Target, an MPN domain-containing protein from Nitrospirota: MGSLTMSIVHPREVFKPLILMNAGAWICAHNHPSGDPTPSQEDRVLTSRLRQGADLLGITLLDHLILTDARCYSFADQGWPGA

Starting antibody Fv: VH: DVQLQESGPSLVKPSQTLSLTCSVTGDSVSRNPWSWIRKFPGNRLEYMGYVNYVGNAGYNPSLKSRISITRDTSKNQYYLDLNSVTTEDTATYYCANATPSYWGQGTLVTVSA VL: DIVLTQSPATLSVTPGNSVSLSCRASQSYSGLTHWYQQKSHESPRLLIKANRFLSSGIPSRFSGSGSGTDFTLSINSVETEDFGMYFCQQLIGNFFTFGGGTKLEIK

Here is the predicted structure of the unmutated complex.
Amino acid sequence: MGSLTMSIVHPREVFKPLILMNAGAWICAHNHPSGDPTPSQEDRVLTSRLRQGADLLGITLLDHLILTDARCYSFADQGWPGA
Amino acid sequence: DVQLQESGPSLVKPSQTLSLTCSVTGDSVSRNPWSWIRKFPGNRLEYMGYVNYVGNAGYNPSLKSRISITRDTSKNQYYLDLNSVTTEDTATYYCANATPSYWGQGTLVTVSA
Amino acid sequence: DIVLTQSPATLSVTPGNSVSLSCRASQSYSGLTHWYQQKSHESPRLLIKANRFLSSGIPSRFSGSGSGTDFTLSINSVETEDFGMYFCQQLIGNFFTFGGGTKLEIK
Repeated sequence: MGSLTMSIVHPREVFKPLILMNAGAWICAHNHPSGDPTPSQEDRVLTSRLRQGADLLGITLLDHLILTDARCYSFADQGWPGA
Repeated sequence: DVQLQESGPSLVKPSQTLSLTCSVTGDSVSRNPWSWIRKFPGNRLEYMGYVNYVGNAGYNPSLKSRISITRDTSKNQYYLDLNSVTTEDTATYYCANATPSYWGQGTLVTVSA
Repeated sequence: DIVLTQSPATLSVTPGNSVSLSCRASQSYSGLTHWYQQKSHESPRLLIKANRFLSSGIPSRFSGSGSGTDFTLSINSVETEDFGMYFCQQLIGNFFTFGGGTKLEIK
């Protein structure tokens, strides 16, 4: 995955494998090839949607990580988006 | 500046309920998922479960029938209740955030007649 | 279910030498592993996030690598303060499974 390629990830595609494996919780991650791990607005909106869906399904999202070559942003450690 | 402190009894008899409190300072219990993790004699770690930012809990399947994790947002505390304990529940119990990246100091709970 | 196998179970090392600790997952749901250090009478400390990112305050002699099912924690020039237990963790499957640990001890 790269910042040059915009992935359209529908929550049902993320949750399908989690449901099938009977997960009780999870963490997700994605890359920022730019080298800047700061969440975009799209990242924050997706994170909020994933948190809501995860909570509804009983498979709480415990962290979302944004990775670069050198740095990592953790929503759990550095702040979640509003509701 | 997030700090977590476990409190509760250090000795519990078999078949009783182990009840622990985690007091959180420097963050709100309603803001993140918060967890309980224990370390057995012999150095094995077990993630027991969490309570999340809306008060819903998730539990390790190995404990599901015996465990309850709850919170009190007005006291900024969350709790562990583990029912029907045996000597195999003797461990050091840690409260932590959900990752976990912040850990309490831990409290040794011995289950003994 | 995911099983995390850490090897070796015990690693004896003379300070100043470098070591590598292995964590192998039976399946790869996330491909991401966290690493923790626990010294005697202390709480666990997060060393490495997501395979390779140093946690705040962790010395640069620690590094992580790996992907898929095979992950490695490396310590370049072990210091006496590094002795203790090391655990890897996967965040899916058996409900945030920890590995069985590797004990790093003085030779």

The site runs across the target's strands, including hydrophobic Trp26, Ile27 and Leu67, and takes in loop residues Thr60 and Leu62 and helical Arg51, Asp55 and Asp77. Binder residues carry H: or L: for the heavy or light chain, target residues have no prefix, and numbering is sequential along each chain. All structures and binding effects here come from prediction, with nothing measured at the bench. Each step is compared with the parent, the best design so far.

Step 1 swaps H:tyrosine 50 to asparagine, H:asparagine 52 to aspartate and H:alanine 98 to leucine. In CDR-H2, H:Tyr50 hydrogen-bonds to Thr60 and the Gly24 backbone and rests on Leu62, while H:Asn52 bonds to Asp55 and Thr60. H:Ala98 in CDR-H3 grazes Leu62. The variant is expected to be a much weaker binder and is dropped. It has no reliable pose to read, though a lost ring, an acid beside Asp55 and added bulk are all plausible causes.

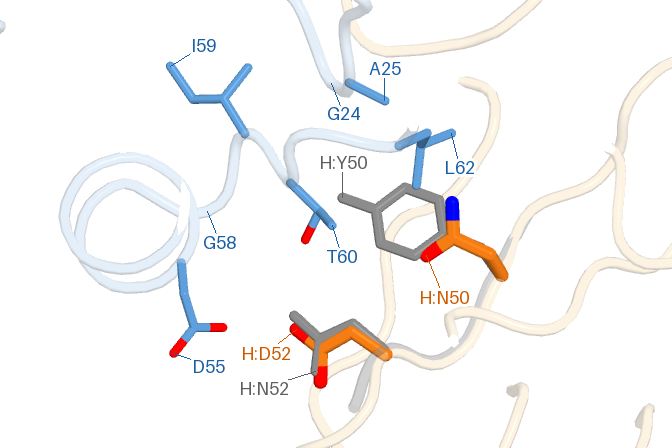
H:Tyr50 to Asn and H:Asn52 to Asp, laid onto the parent's pose near Asp55, Thr60 and Leu62, with old side chains gray, new ones orange and target residues blue. Here and below, any dashes link polar atoms that lie close in one sampled model; the discussion ignores those that don't recur across predictions.

Step 2 swaps H:serine 101 to lysine, L:tyrosine 29 to isoleucine and L:histidine 34 to tyrosine. H:Ser101 bonds to Asp77, L:Tyr29 lies against Met21, and L:His34 has no lasting contact. Affinity is expected to stay about level, so the parent stands. H:Lys101 leans on Asp77 without a salt bridge, L:Ile29 leaves the target, and L:Tyr34 brushes Ile27 and Leu65. Small gains and losses may cancel.

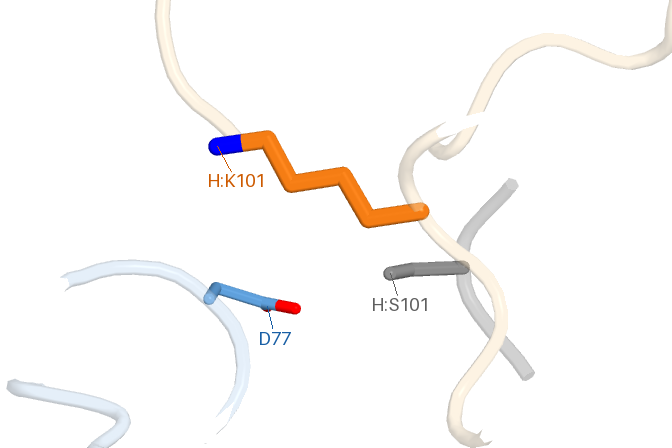
H:Ser101 to Lys beside Asp77.

Step 3 swaps L:leucine 32 to isoleucine, at a CDR-L1 position just reaching Leu65. No real change in affinity is expected, and the swap is not kept. L:Ile32 settles against Thr5, apparently an even trade between similar side chains.

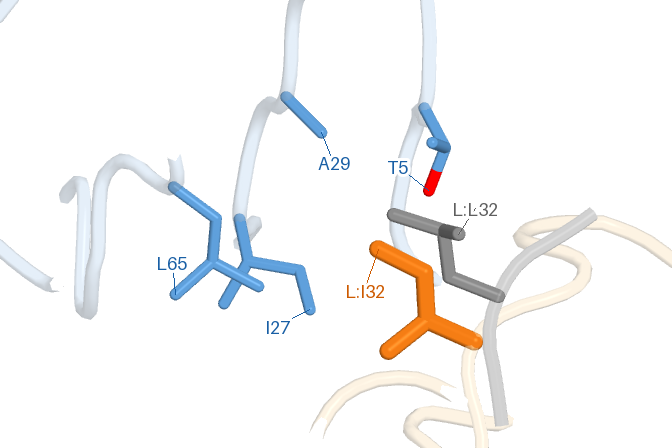
L:Leu32 to Ile among Thr5, Ile27 and Leu65.

Step 4 swaps L:serine 30 to asparagine and L:glycine 31 to threonine, neither of which holds the target steadily. The pair is expected to enhance affinity and gives the new parent. L:Asn30 only skims Ser3 and Leu4, and L:Thr31 makes no stable contact. In CDR-L3, however, L:Gly93 and L:Asn94 gain backbone partners at Met1 and Gly24, so the benefit may come indirectly, through how the loops sit.

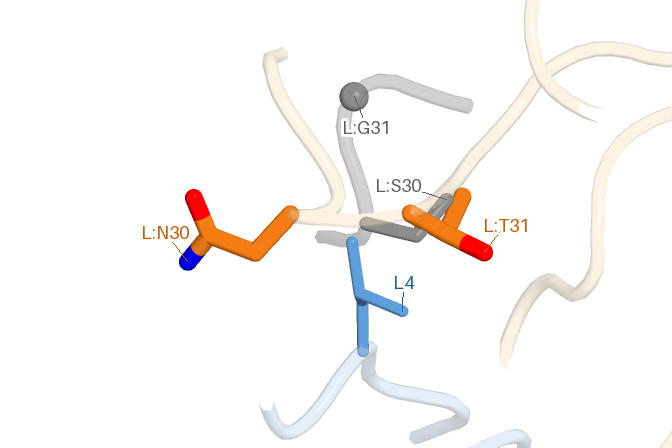
L:Ser30 to Asn and L:Gly31 to Thr near Leu4, with the earlier binder laid onto the variant's pose.

Step 5 swaps H:asparagine 32 to lysine and L:threonine 31 to serine. H:Asn32 in CDR-H1 nestles against Trp80 and hydrogen-bonds to it, while L:Thr31 stays clear of the target. A weaker binder is expected, and neither swap stays. H:Lys32 only grazes Arg51, Ala76 and Trp80, and L:Ser31 remains unengaged. Losing the Trp80 bond and placing a positive charge near Arg51 could both hurt.

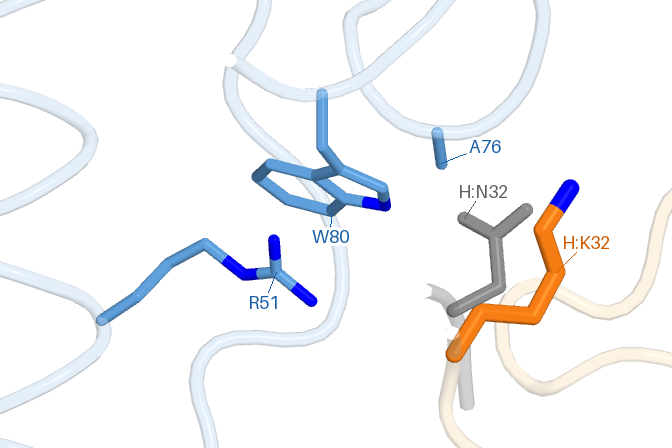
H:Asn32 to Lys near Arg51, Ala76 and Trp80.

Step 6 swaps L:threonine 31 to glycine and L:arginine 52 to lysine. The threonine has no firm partner, while the CDR-L2 arginine bonds to the backbone of Thr68 and Asp69. This is expected to reduce affinity, leaving the parent in place. L:Lys52 merely brushes Asp69, and L:Leu91 slips off Trp26 and Leu62. The lost bonds may matter, as may a more flexible CDR-L1.

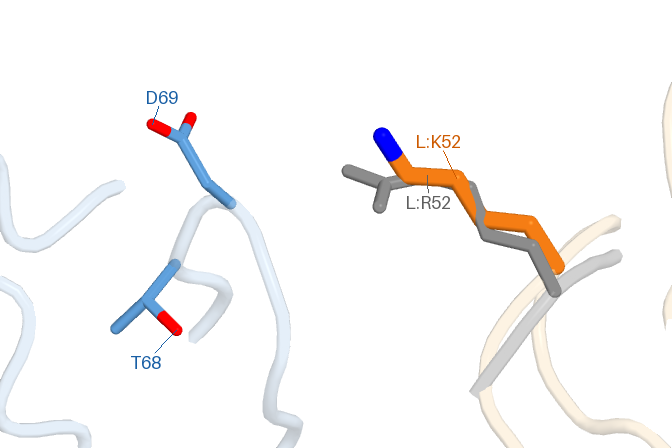
L:Arg52 to Lys at Thr68 and Asp69.

Step 7 swaps L:tyrosine 29 to leucine, again with L:arginine 52 to lysine. The tyrosine now lightly touches Gly2 and Ser3, and the arginine holds the same loop backbone. Expected affinity falls, so both are discarded. L:Leu29 finds no partner, L:Lys52 again loses the bonds, and L:Gly93 releases Met1. The two swaps' effects cannot be separated.

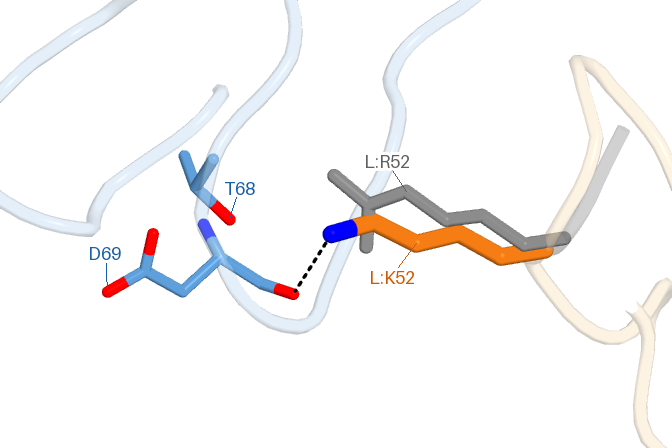
L:Arg52 to Lys beside Thr68 and Asp69.

Step 8 swaps L:phenylalanine 53 to glutamate. The CDR-L2 ring lies across Leu67, Ala70, Arg71 and Cys72. The result is expected to be a weaker binder and is set aside. L:Glu53 bonds to the Cys72 backbone and still touches Arg71, but forms no salt bridge and leaves Leu67 and Ala70. This patch seems to prefer a broad nonpolar face.

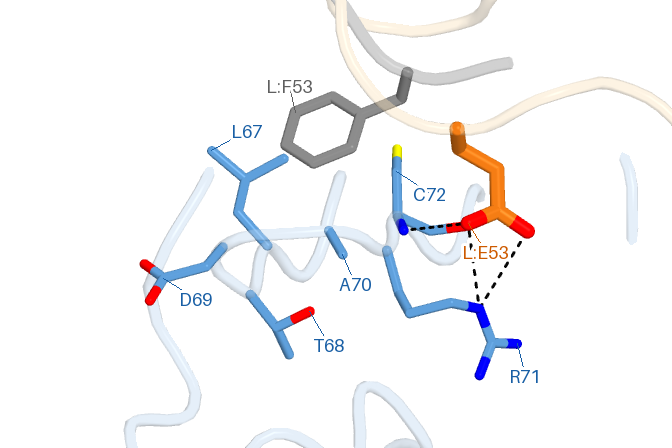
L:Phe53 to Glu against Leu67, Ala70, Arg71 and Cys72.

Step 9 swaps H:proline 33 to aspartate, where the CDR-H1 proline rests on Leu62. It is expected to enhance affinity and is carried forward. H:Asp33 forms a salt bridge with Arg51. Pairing that charge probably outweighs both the proline's packing and the bond between L:Gly93 and Met1, which also goes.

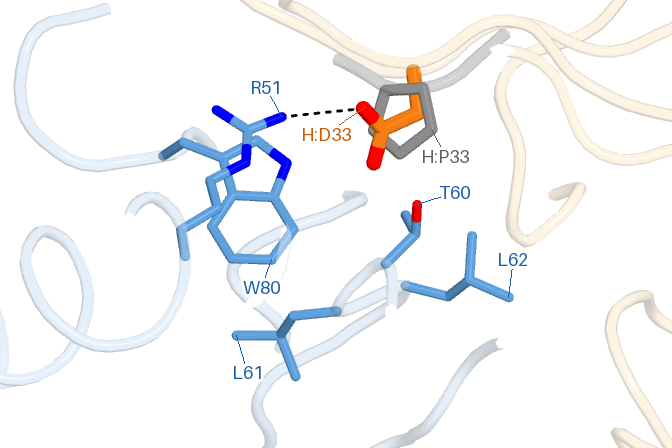
H:Pro33 to Asp near Arg51 and Leu62.

Step 10 swaps H:arginine 31 to lysine, H:tyrosine 53 to asparagine and H:serine 101 to arginine. H:Arg31 touches Ala83, H:Tyr53 lies on Arg51 and bonds to the Arg51 and Gln52 backbone, and H:Ser101 bonds to Asp77. This design is expected to be a stronger binder and becomes the parent. H:Lys31 adds a backbone bond to Arg51, and H:Asn53 takes over bonding to Asp55 from H:Asn52 and H:Asn56. H:Arg101 rests on Asp77, and H:Thr99 reaches Asp63. A better polar fit is plausible, but no single swap can take the credit.

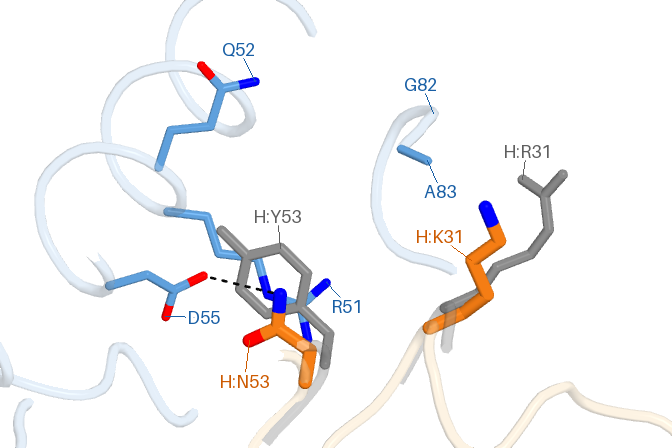
H:Arg31 to Lys and H:Tyr53 to Asn around Arg51, Asp55 and Ala83.

Step 11 swaps H:tyrosine 102 to glutamine. This CDR-H3 tyrosine covers Asp77 and bonds to its backbone. The swap is expected to reduce affinity and is not adopted. H:Gln102 loses touch with the target, and CDR-H1 bonds to Arg51 and Ala76 disappear. The ring's reach and rigidity likely help seat the heavy chain.

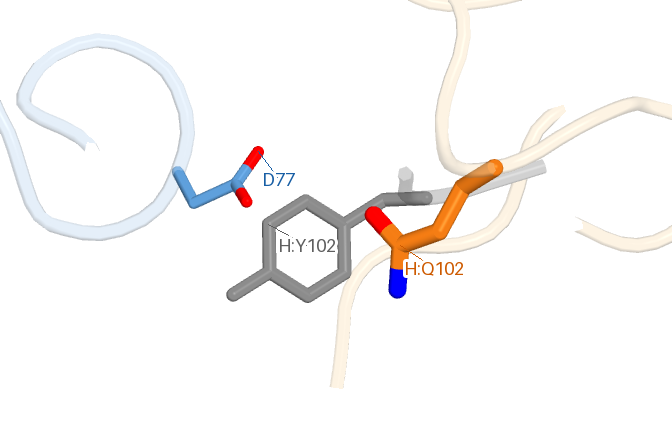
H:Tyr102 to Gln beside Asp77.

Step 12 swaps H:aspartate 33 to asparagine, L:lysine 49 to isoleucine and L:phenylalanine 96 to tryptophan. H:Asp33 pairs with Arg51, framework L:Lys49 bridges Asp63 and Asp77, and L:Phe96 in CDR-L3 contacts Ile27 and Leu62. Binding is expected to weaken, so the parent holds. H:Asn33 turns to the Leu61 backbone, L:Ile49 keeps only Leu65, and L:Trp96 only Ile27. The lost charge pairs are a likely cost, despite a new salt bridge from H:Arg101 to Asp77.

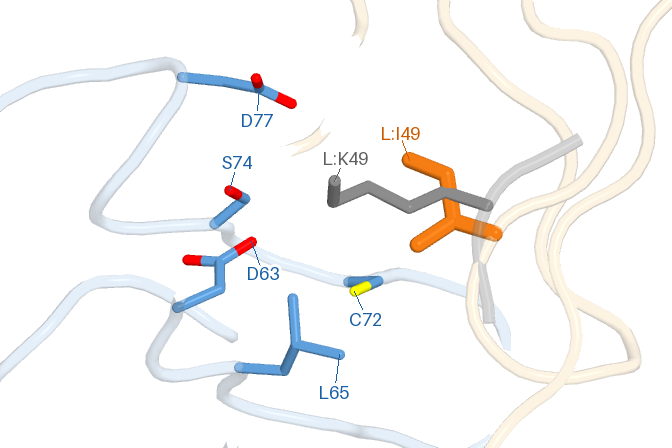
L:Lys49 to Ile near Asp63, Leu65 and Asp77.

Step 13 swaps H:asparagine 97 to tyrosine and L:leucine 91 to aspartate. H:Asn97 bonds to Asp77. L:Leu91 in CDR-L3 sits among Trp26, Ile27 and Leu62, with its backbone bonded to Ser3. Together the swaps are expected to reduce affinity sharply and are dropped. H:Tyr97 has no steady partner, and L:Asp91 retains only Ile27. A charge in this hydrophobic cluster is probably costly, though the lost Asp77 bond may contribute.

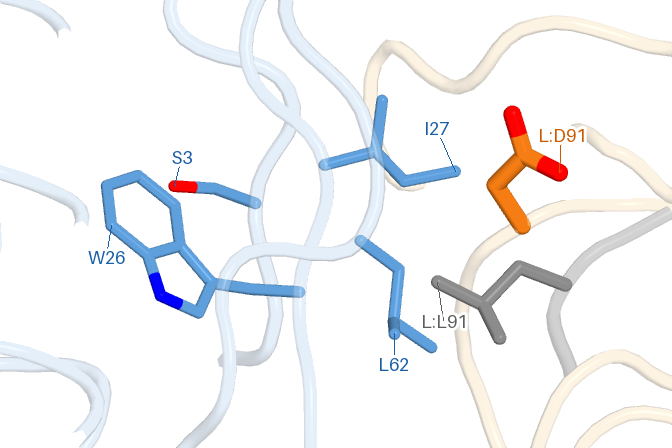
L:Leu91 to Asp among Ser3, Trp26, Ile27 and Leu62.

Step 14 swaps L:tyrosine 29 to asparagine and L:phenylalanine 96 to histidine. The tyrosine grazes Ser3, and the phenylalanine presses on Ile27 and Leu62. The variant is expected to be a weaker binder and goes no further. L:Asn29 is unengaged, and L:His96 only skims its neighbours. A smaller, more polar ring may cover this greasy surface poorly.

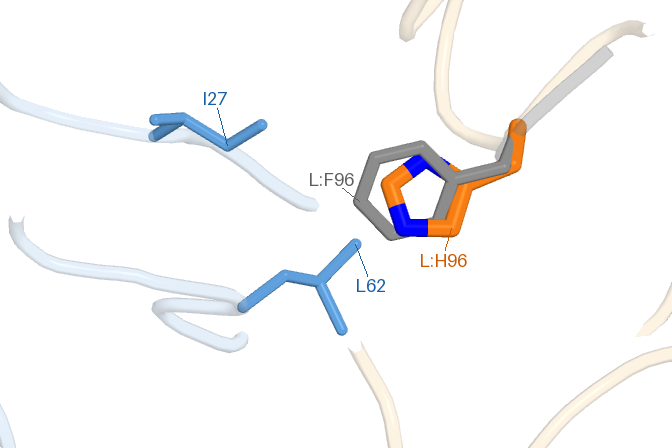
L:Phe96 to His beside Ile27 and Leu62.

Step 15 swaps L:threonine 31 to leucine and L:leucine 91 to isoleucine. L:Thr31 brushes Thr5, and L:Leu91 contacts Ser3, Trp26, Ile27 and Leu62. A large drop in affinity is expected, and the parent remains. L:Leu31 makes no lasting contact, and L:Ile91, like the aspartate, keeps only Ile27. Leucine's shape may matter as well as its hydrophobicity, although neither swap at this position is tested alone.

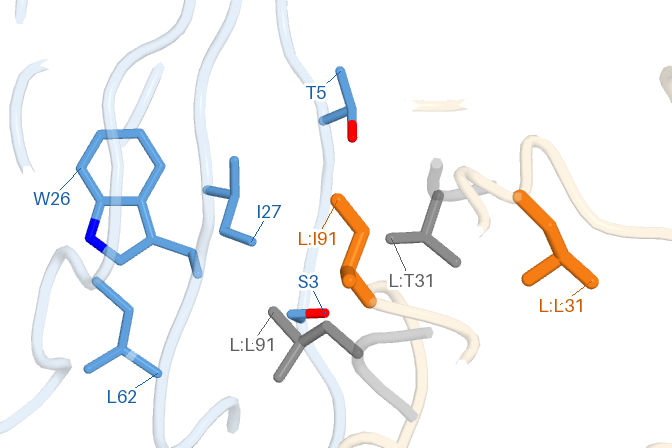
L:Leu91 to Ile and L:Thr31 to Leu near Thr5, Trp26, Ile27 and Leu62.

Step 16 swaps H:alanine 98 to tyrosine, at the edge of Leu62. This design is expected to be a far weaker binder and is discarded. H:Tyr98 does lie against Leu62, but H:Asn32 loses Ala76 and H:Thr99 loses Asp63. There seems to be little room here, which also fits the leucine in step 1.

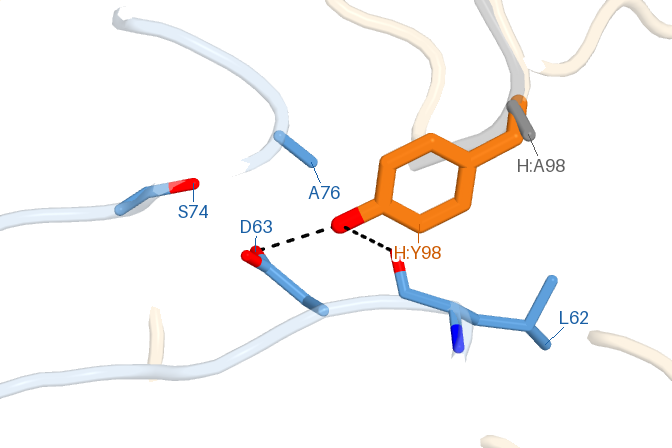
H:Ala98 to Tyr near Leu62, Asp63 and Ala76.

Step 17 swaps H:lysine 31 to arginine and L:arginine 52 to lysine. H:Lys31 touches Ala83 and bonds to Arg51 through its backbone, while L:Arg52 holds Thr68 and Asp69. Expected affinity is essentially unchanged, and the parent is retained. H:Arg31 keeps the same contacts, while L:Lys52 again loses its bonds. Those bonds therefore look dispensable here, and the declines in steps 6 and 7 may owe more to the accompanying swaps.

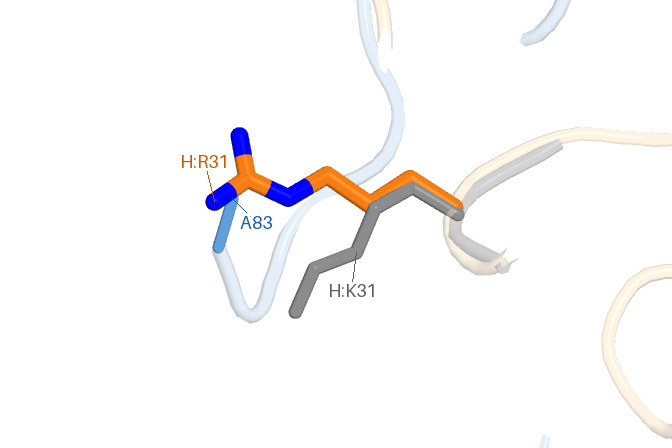
H:Lys31 to Arg beside Ala83.

The best design comes from step 10 and also carries the swaps of steps 4 and 9. It has a confidently modelled interface and is expected to be a much stronger binder than the start.

Final design: VH: DVQLQESGPSLVKPSQTLSLTCSVTGDSVSKNDWSWIRKFPGNRLEYMGYVNNVGNAGYNPSLKSRISITRDTSKNQYYLDLNSVTTEDTATYYCANATPRYWGQGTLVTVSA VL: DIVLTQSPATLSVTPGNSVSLSCRASQSYNTLTHWYQQKSHESPRLLIKANRFLSSGIPSRFSGSGSGTDFTLSINSVETEDFGMYFCQQLIGNFFTFGGGTKLEIK

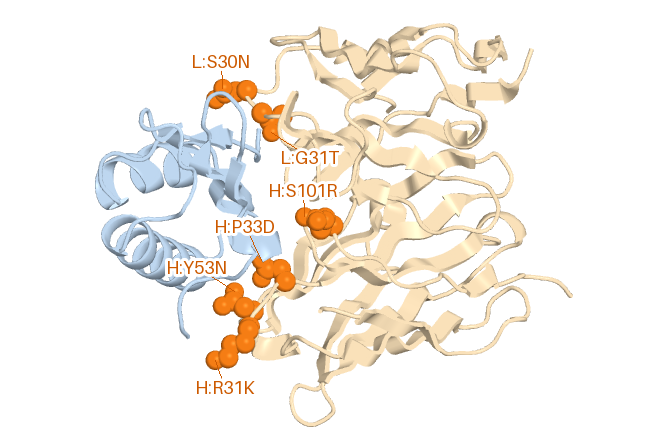
The whole final complex, with the target pale blue, the binder pale orange and side chains that differ from the start as orange spheres.

The predictions favor a hydrophobic centre with matched polar groups around it. L:Leu91 and L:Phe96 cover Ile27 and Leu62, H:Tyr50 rests on Thr60 and Leu62, and L:Phe53 spans the patch from Leu67 to Cys72. Arg51 is best met by an acid at H:33, and Asp63 and Asp77 by L:Lys49, with H:Asn97, H:Thr99 and H:Tyr102 also bonding to Asp77. Asparagines at H:32, H:52 and H:53 suit Trp80, Thr60 and Asp55, respectively.

The clearest single-swap evidence favors aspartate at H:33, aromatic rings at L:53 and H:102, and a small residue at H:98. Combined swaps give softer support for keeping L:Asn30 and L:Thr31, while either lysine or arginine seems acceptable at H:31. The predictions argue against bulk at H:98, polar groups on the hydrophobic patches, reshaping L:Leu91 and removing the salt bridges.